The target was a YcfA-like protein from Actinomycetota, with the sequence: MPIDYPSMKASDLIRILRGLGYEIDRAKGSHKRMKAKGRPPLTFAFHDGQNVPPGLVKKILTKDIGLSEEDIRDILGQK

The starting nanobody, numbered sequentially along its chain, was: QVQLVESGGGMVQPGGSLRLSCAASGFPIGDYNMSWVRRAPGKGPEWVSTILSVTGATYYADSVKGRFTISRDNAKNTLYLQMNSLKPEDTALYYCARAYYIRPGKMGFDHWGQGTQVTVSS

The two are predicted to dock like this:
Amino acid sequence: MPIDYPSMKASDLIRILRGLGYEIDRAKGSHKRMKAKGRPPLTFAFHDGQNVPPGLVKKILTKDIGLSEEDIRDILGQK
Amino acid sequence: QVQLVESGGGMVQPGGSLRLSCAASGFPIGDYNMSWVRRAPGKGPEWVSTILSVTGATYYADSVKGRFTISRDNAKNTLYLQMNSLKPEDTALYYCARAYYIRPGKMGFDHWGQGTQVTVSS
Repeated sequence: MPIDYPSMKASDLIRILRGLGYEIDRAKGSHKRMKAKGRPPLTFAFHDGQNVPPGLVKKILTKDIGLSEEDIRDILGQK
Repeated sequence: QVQLVESGGGMVQPGGSLRLSCAASGFPIGDYNMSWVRRAPGKGPEWVSTILSVTGATYYADSVKGRFTISRDNAKNTLYLQMNSLKPEDTALYYCARAYYIRPGKMGFDHWGQGTQVTVSS
């Protein structure tokens, strides 16, 4: 089954990233830097309550973090 | 400061039930994946159960599936483990842990409580 990448609130994305071991290391306004042991650091800039579009969610999880489809199914609780 | 405090352990006969609690402070429990992990005498840690932050999906080790139920109350900042049909093999120190995903079949834990002892004996 292909992964369903819905639009989500920035707060939901942060919860997903915390589930991967990320924590906010530095924040200024909407800009957040997140770090996790054994994973690449992330920078993202979303306003409070902003929806993150599906393409950006996919890019972050697949390209920026480097997760496989199996990893993503596990962390999103899909199938 | 992140703190996890387990309670509700005790001595129970086989077939009995216990409900464990884990009071969290320093972070909102609903923002993190949370797990129960147990450590039997002379053994390393064994993962028991996890509840995912965003979806609320629950997962269980095969050895406890159908007998144990993980849940949480975000308003009380508390994690629970309902343990039914307890067996002598469930005897262990039970820890609440803040969890993160590593890879299929592998979780990591960045904060632990001190544990609560569960003893199942005739």

All structures and binding effects described here were predicted by computation, and none was measured.

The first swap, Y101L in CDR3, was expected to weaken the complex greatly. The tyrosine had rested against target L20, D71, D74 and I75 and hydrogen-bonded to D71 and D74, while its backbone bonded to G19 and R39. With leucine, no reliable binding geometry emerged, suggesting that a shorter, aliphatic side chain could not sustain this network.

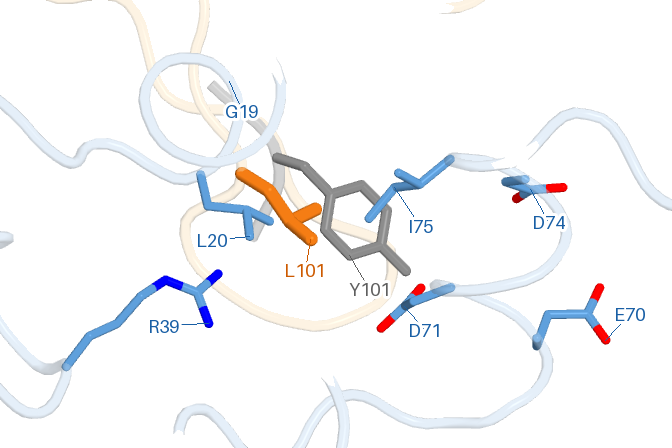
Y101L near target G19, L20, R39, D71, D74 and I75, with the old side chain in gray, the new in orange and target residues in blue. The close-ups each come from a single predicted structure, whose polar contacts are dashed; only those that persist from model to model count as bonds in the text.

With D31R in CDR1, the modelled complex was far less stable. The aspartate had formed salt bridges with target R15 and R18. Arginine still touched R15 but brought a positive charge close to R18, probably turning attraction into repulsion. A new contact between binder T55 and target L76 did not compensate.

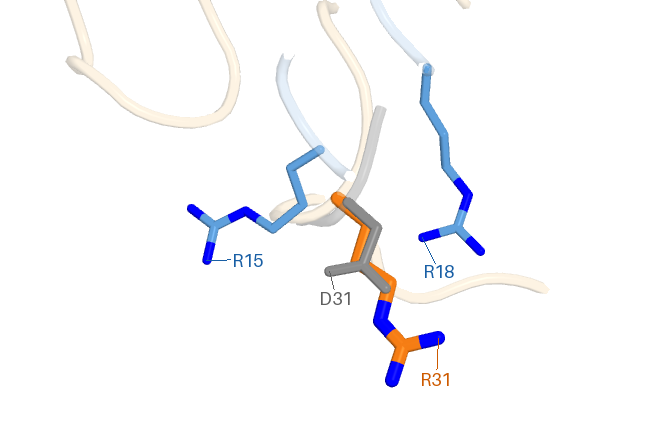
D31R beside target R15 and R18.

Predicted affinity following L52D in CDR2 turned out much lower. The leucine had only grazed target D74, I75 and G77, yet the mutant could not be placed with confidence. A carboxylate was presumably unwelcome beside the acidic D74 and nonpolar I75.

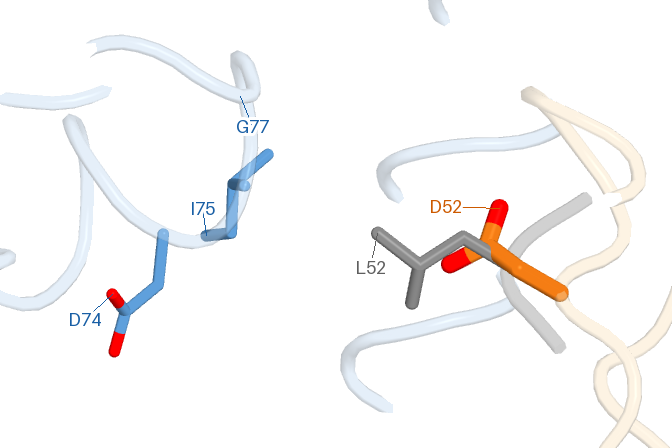
L52D with target D74, I75 and G77.

N33D, in CDR1, seemed to diminish computed affinity sharply. The asparagine had made only glancing contact with target G19, and aspartate gave no dependable arrangement of the complex. So slight a contact explained little, although partly burying a charge may have been costly.

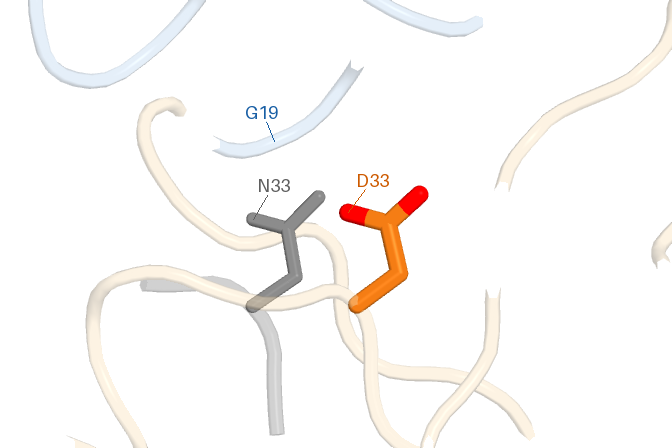
N33D next to target G19.

Predicted affinity after the CDR3 swap P104M was greatly reduced. Methionine kept the proline's contact with target E70, reached D74 and added a backbone hydrogen bond to D71, but binder D31 lost its salt bridge to target R15. The rigidity of proline may have mattered more than the added contacts.

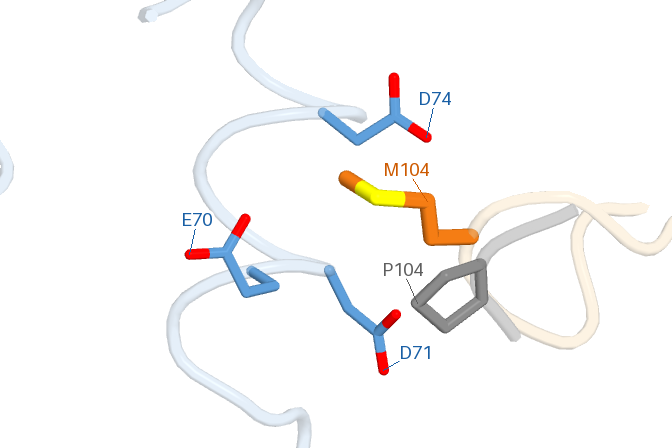
P104M alongside target E70, D71 and D74.

For the I102L mutant, also in CDR3, binding was predicted to deteriorate. The isoleucine backbone had hydrogen-bonded to target R39, whereas leucine scarcely reached that residue. Isoleucine branches closer to the main chain, which may have held the loop in a shape suited to this bond.

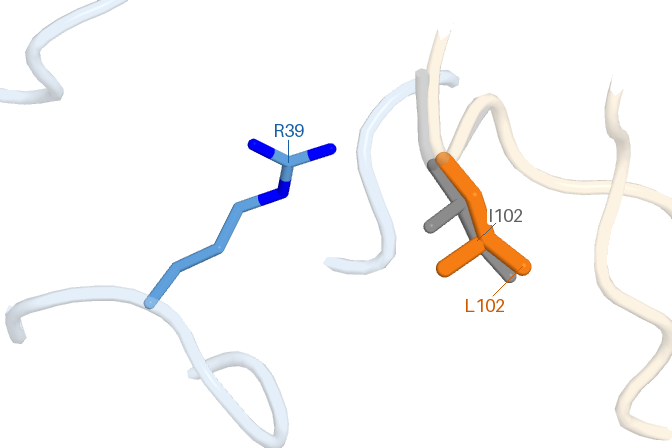
I102L beside target R39.

Y101D was expected to weaken the complex severely. The tyrosine's extensive contacts gave way to an uncertain binding mode. Aspartate offered no ring to cover target L20 and I75, and its charge would probably have been repelled by D71 and D74.

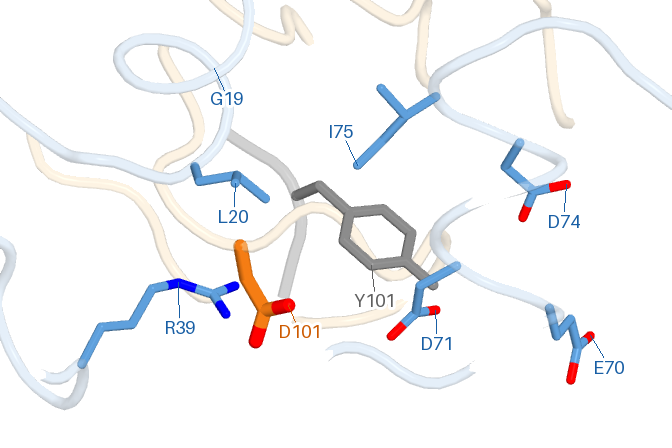
Y101D among target G19, L20, R39, D71, D74 and I75.

When the binder acquired Y100E in CDR3, the computed complex became much less stable. Y100 had lain against target L20 and G21, and the mutant had no trustworthy placement. This uncharged surface likely suited a flat ring better than a flexible carboxylate that favors water.

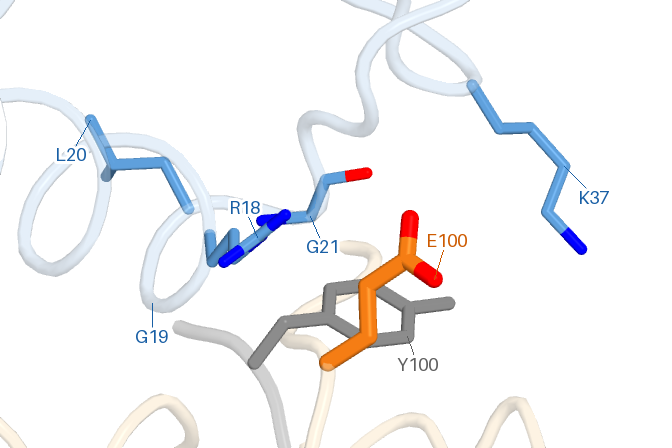
Y100E, superimposed on the earlier design's pose, near target G19, L20 and G21.

Modelled affinity following Y101T came out far lower, and no convincing complex was obtained. Although threonine retained a hydroxyl, it was probably too short to reach target D71 and D74 or to span L20 and I75 as tyrosine had.

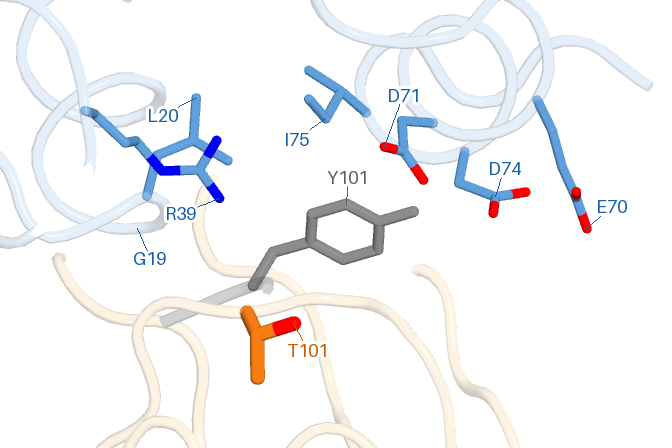
Y101T with target G19, L20, R39, D71, D74 and I75.

Y100D appeared to diminish predicted affinity greatly. As with glutamate, the binder's position became uncertain once the ring over target L20 and G21 was gone. Neither length of acid served, though these mutants could not separate the added charge from the lost ring.

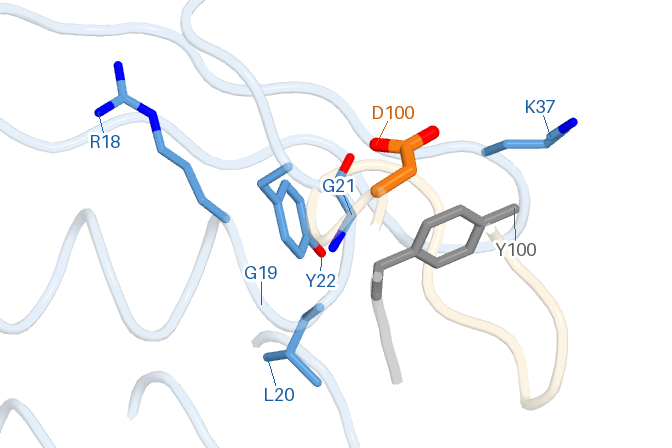
Y100D, overlaid on the earlier design's pose, near target L20, G21 and Y22.

Computed affinity after Y100G was much reduced. Glycine left no side chain to meet target L20 and G21, and again no reliable pose was found. Since this swap added no charge, loss of the ring was a plausible common cause at this position.

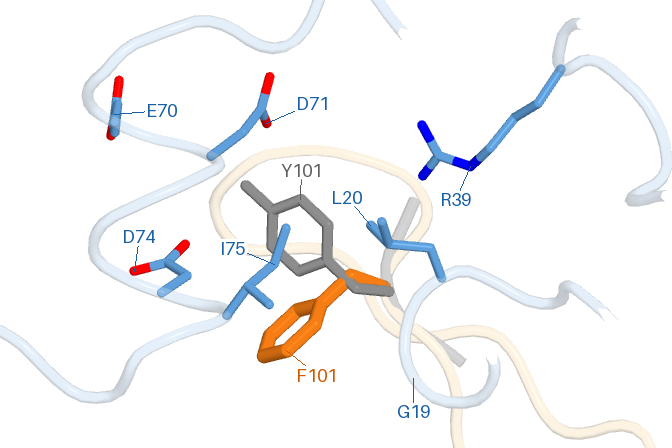
Y100G, placed onto the earlier design's pose, near target G19, L20 and G21.

For the Y101F mutant, predicted binding deteriorated steeply. Phenylalanine preserved the backbone bonds to target G19 and R39 and still leaned on D74 and I75, but lost the hydrogen bonds to D71 and D74 and the packing against L20 and D71. New contacts from binder Y100 to target G19 and binder P104 to target D71 did not offset this. Only the hydroxyl had been removed, implying that it anchored the ring at the acidic patch.

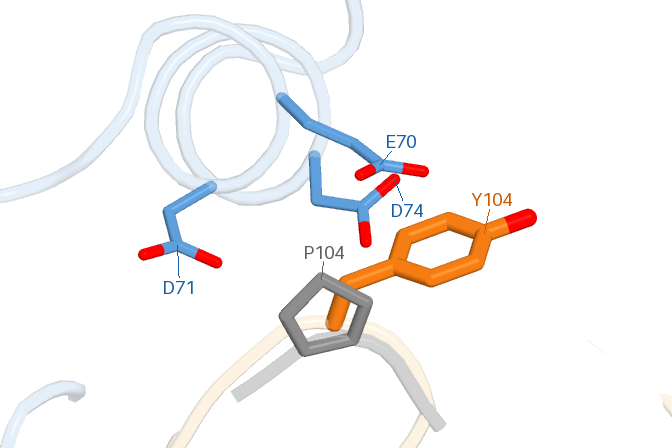
Y101F amid target G19, L20, R39, D71, D74 and I75.

P104Y was expected to weaken the complex by a wide margin. Like methionine, tyrosine touched target D74 as well as E70 and bonded to D71 through its backbone, while binder L52 gained contact with target I75. The contacts did not explain the decline, which again suggested a conformational role for proline.

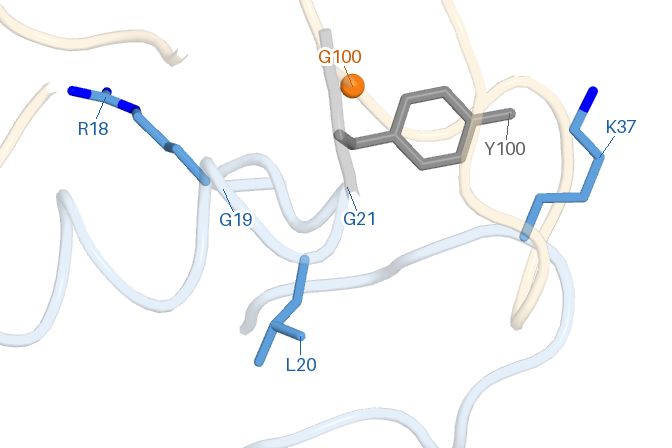
P104Y beside target E70, D71 and D74.

Once the binder acquired L52F, the modelled complex was more stable, and this mutant replaced the starting design as the current lead. Where leucine had merely skimmed the surface, phenylalanine settled against target I75. Binder N33 also gained a hydrogen bond to the backbone of target G19, and binder T55 met target L76. The larger nonpolar side chain probably seated CDR2 better against this helix.

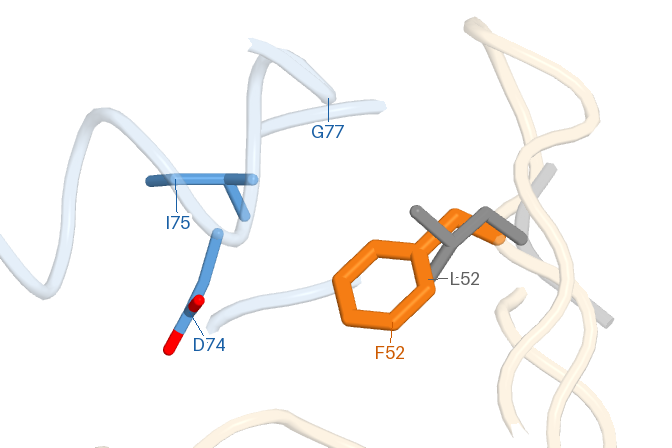
L52F with target D74, I75 and G77.

Predicted affinity following N33D, now made in the L52F background, turned out far below that of the current lead. The asparagine had bonded to the backbone of target G19, whereas the mutant could not be positioned reliably. Aspartate lacks the amide's hydrogen-bond donor and would likely have faced a carbonyl oxygen unfavorably.

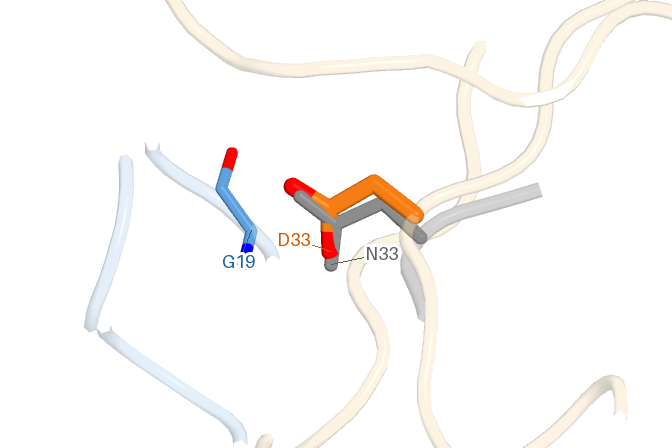
N33D in the L52F background, beside target G19.

N33Y seemed to enhance computed affinity, and it joined L52F in the current lead. Tyrosine traded the hydrogen bond to target G19 for packing against G19 and I75, while binder F52 lost its own contact with I75. The backbones of binder G30 and S53 gained hydrogen bonds to target R15, although framework R72 of the binder now lay near that like charge. Broader packing and the new bonds apparently outweighed these costs.

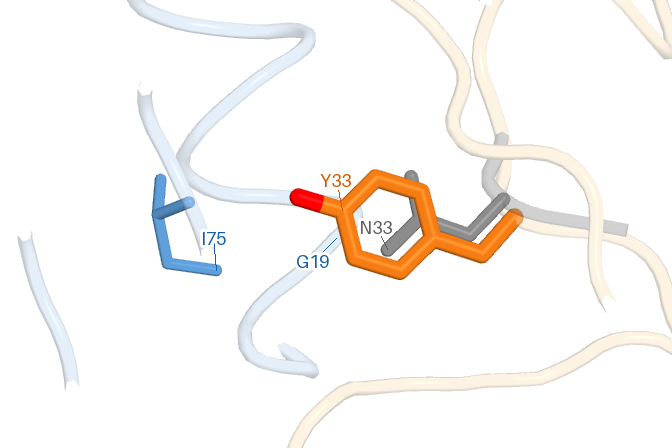
N33Y with target G19 and I75.

Predicted affinity after Y100F was essentially unchanged, and the swap was not carried forward. Phenylalanine lay against target G21 just as tyrosine did in the current lead, though binder Y33 lost contact with target I75. In contrast to position 101, the ring alone seemed sufficient.

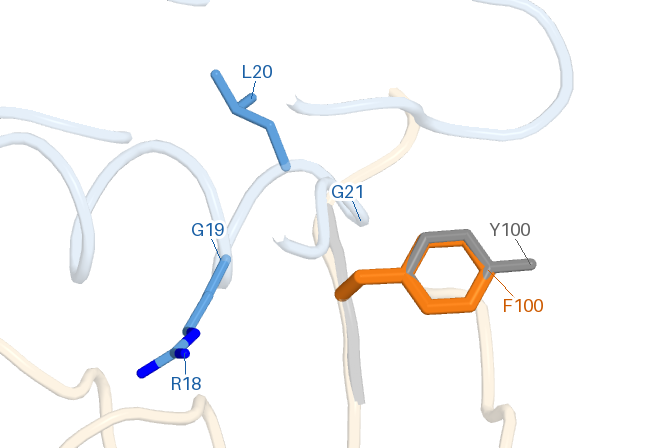
Y100F near target R18, G19, L20 and G21.

For the D31E mutant, binding was predicted to deteriorate greatly relative to the current lead. Glutamate still touched target R15 and paired with R18, but the salt bridge to R15 was lost. With the charge conserved, the extra methylene probably displaced the carboxylate from a position where it could engage both arginines.

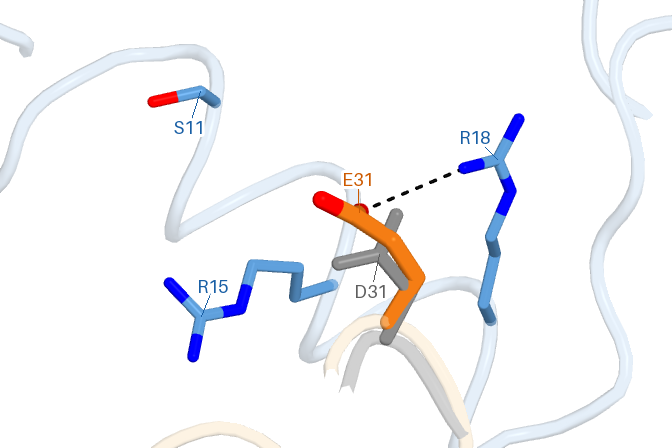
D31E beside target S11, R15 and R18.

The best design overall carried N33Y/L52F and gave a confidently modelled interface, with predicted binding far better than at the start. Its sequence was: QVQLVESGGGMVQPGGSLRLSCAASGFPIGDYYMSWVRRAPGKGPEWVSTIFSVTGATYYADSVKGRFTISRDNAKNTLYLQMNSLKPEDTALYYCARAYYIRPGKMGFDHWGQGTQVTVSS

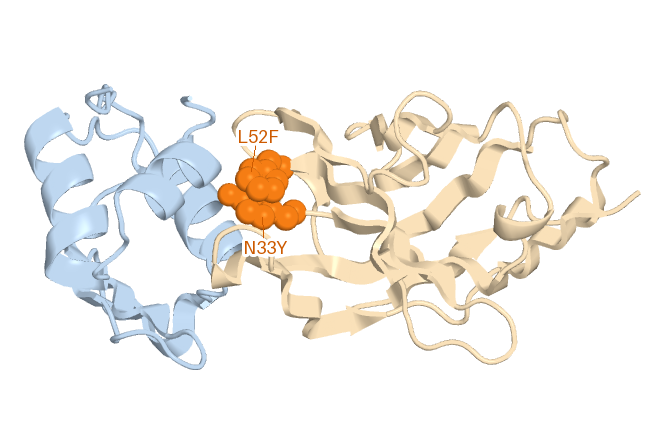
The whole final complex, with the target in pale blue, the binder in pale orange and the N33Y/L52F side chains as orange spheres.

Taken together, the predictions favored a binder that covered the target's G19–G21 stretch and I75 with aromatic rings while matching the charged residues nearby. Binder position 101 called for tyrosine, with a ring for target L20 and I75 and a hydroxyl for D71 and D74, whereas position 100 accepted tyrosine or phenylalanine. Position 31 called specifically for aspartate, opposite target R15 and R18. The gains came from phenylalanine at 52 and then tyrosine at 33, where smaller residues had initially made little contact. Binder Y32 and R98 engaged target E23, and binder V54 met target R15 and I16, but these positions were not varied.

The predictions disfavored acids at binder positions 33, 52, 100 and 101, a reversed charge or longer acid at 31, and removal of the ring at 100 or 101. They also favored keeping I102 and P104, probably for the shape these gave CDR3, even though replacements for the proline made more contacts.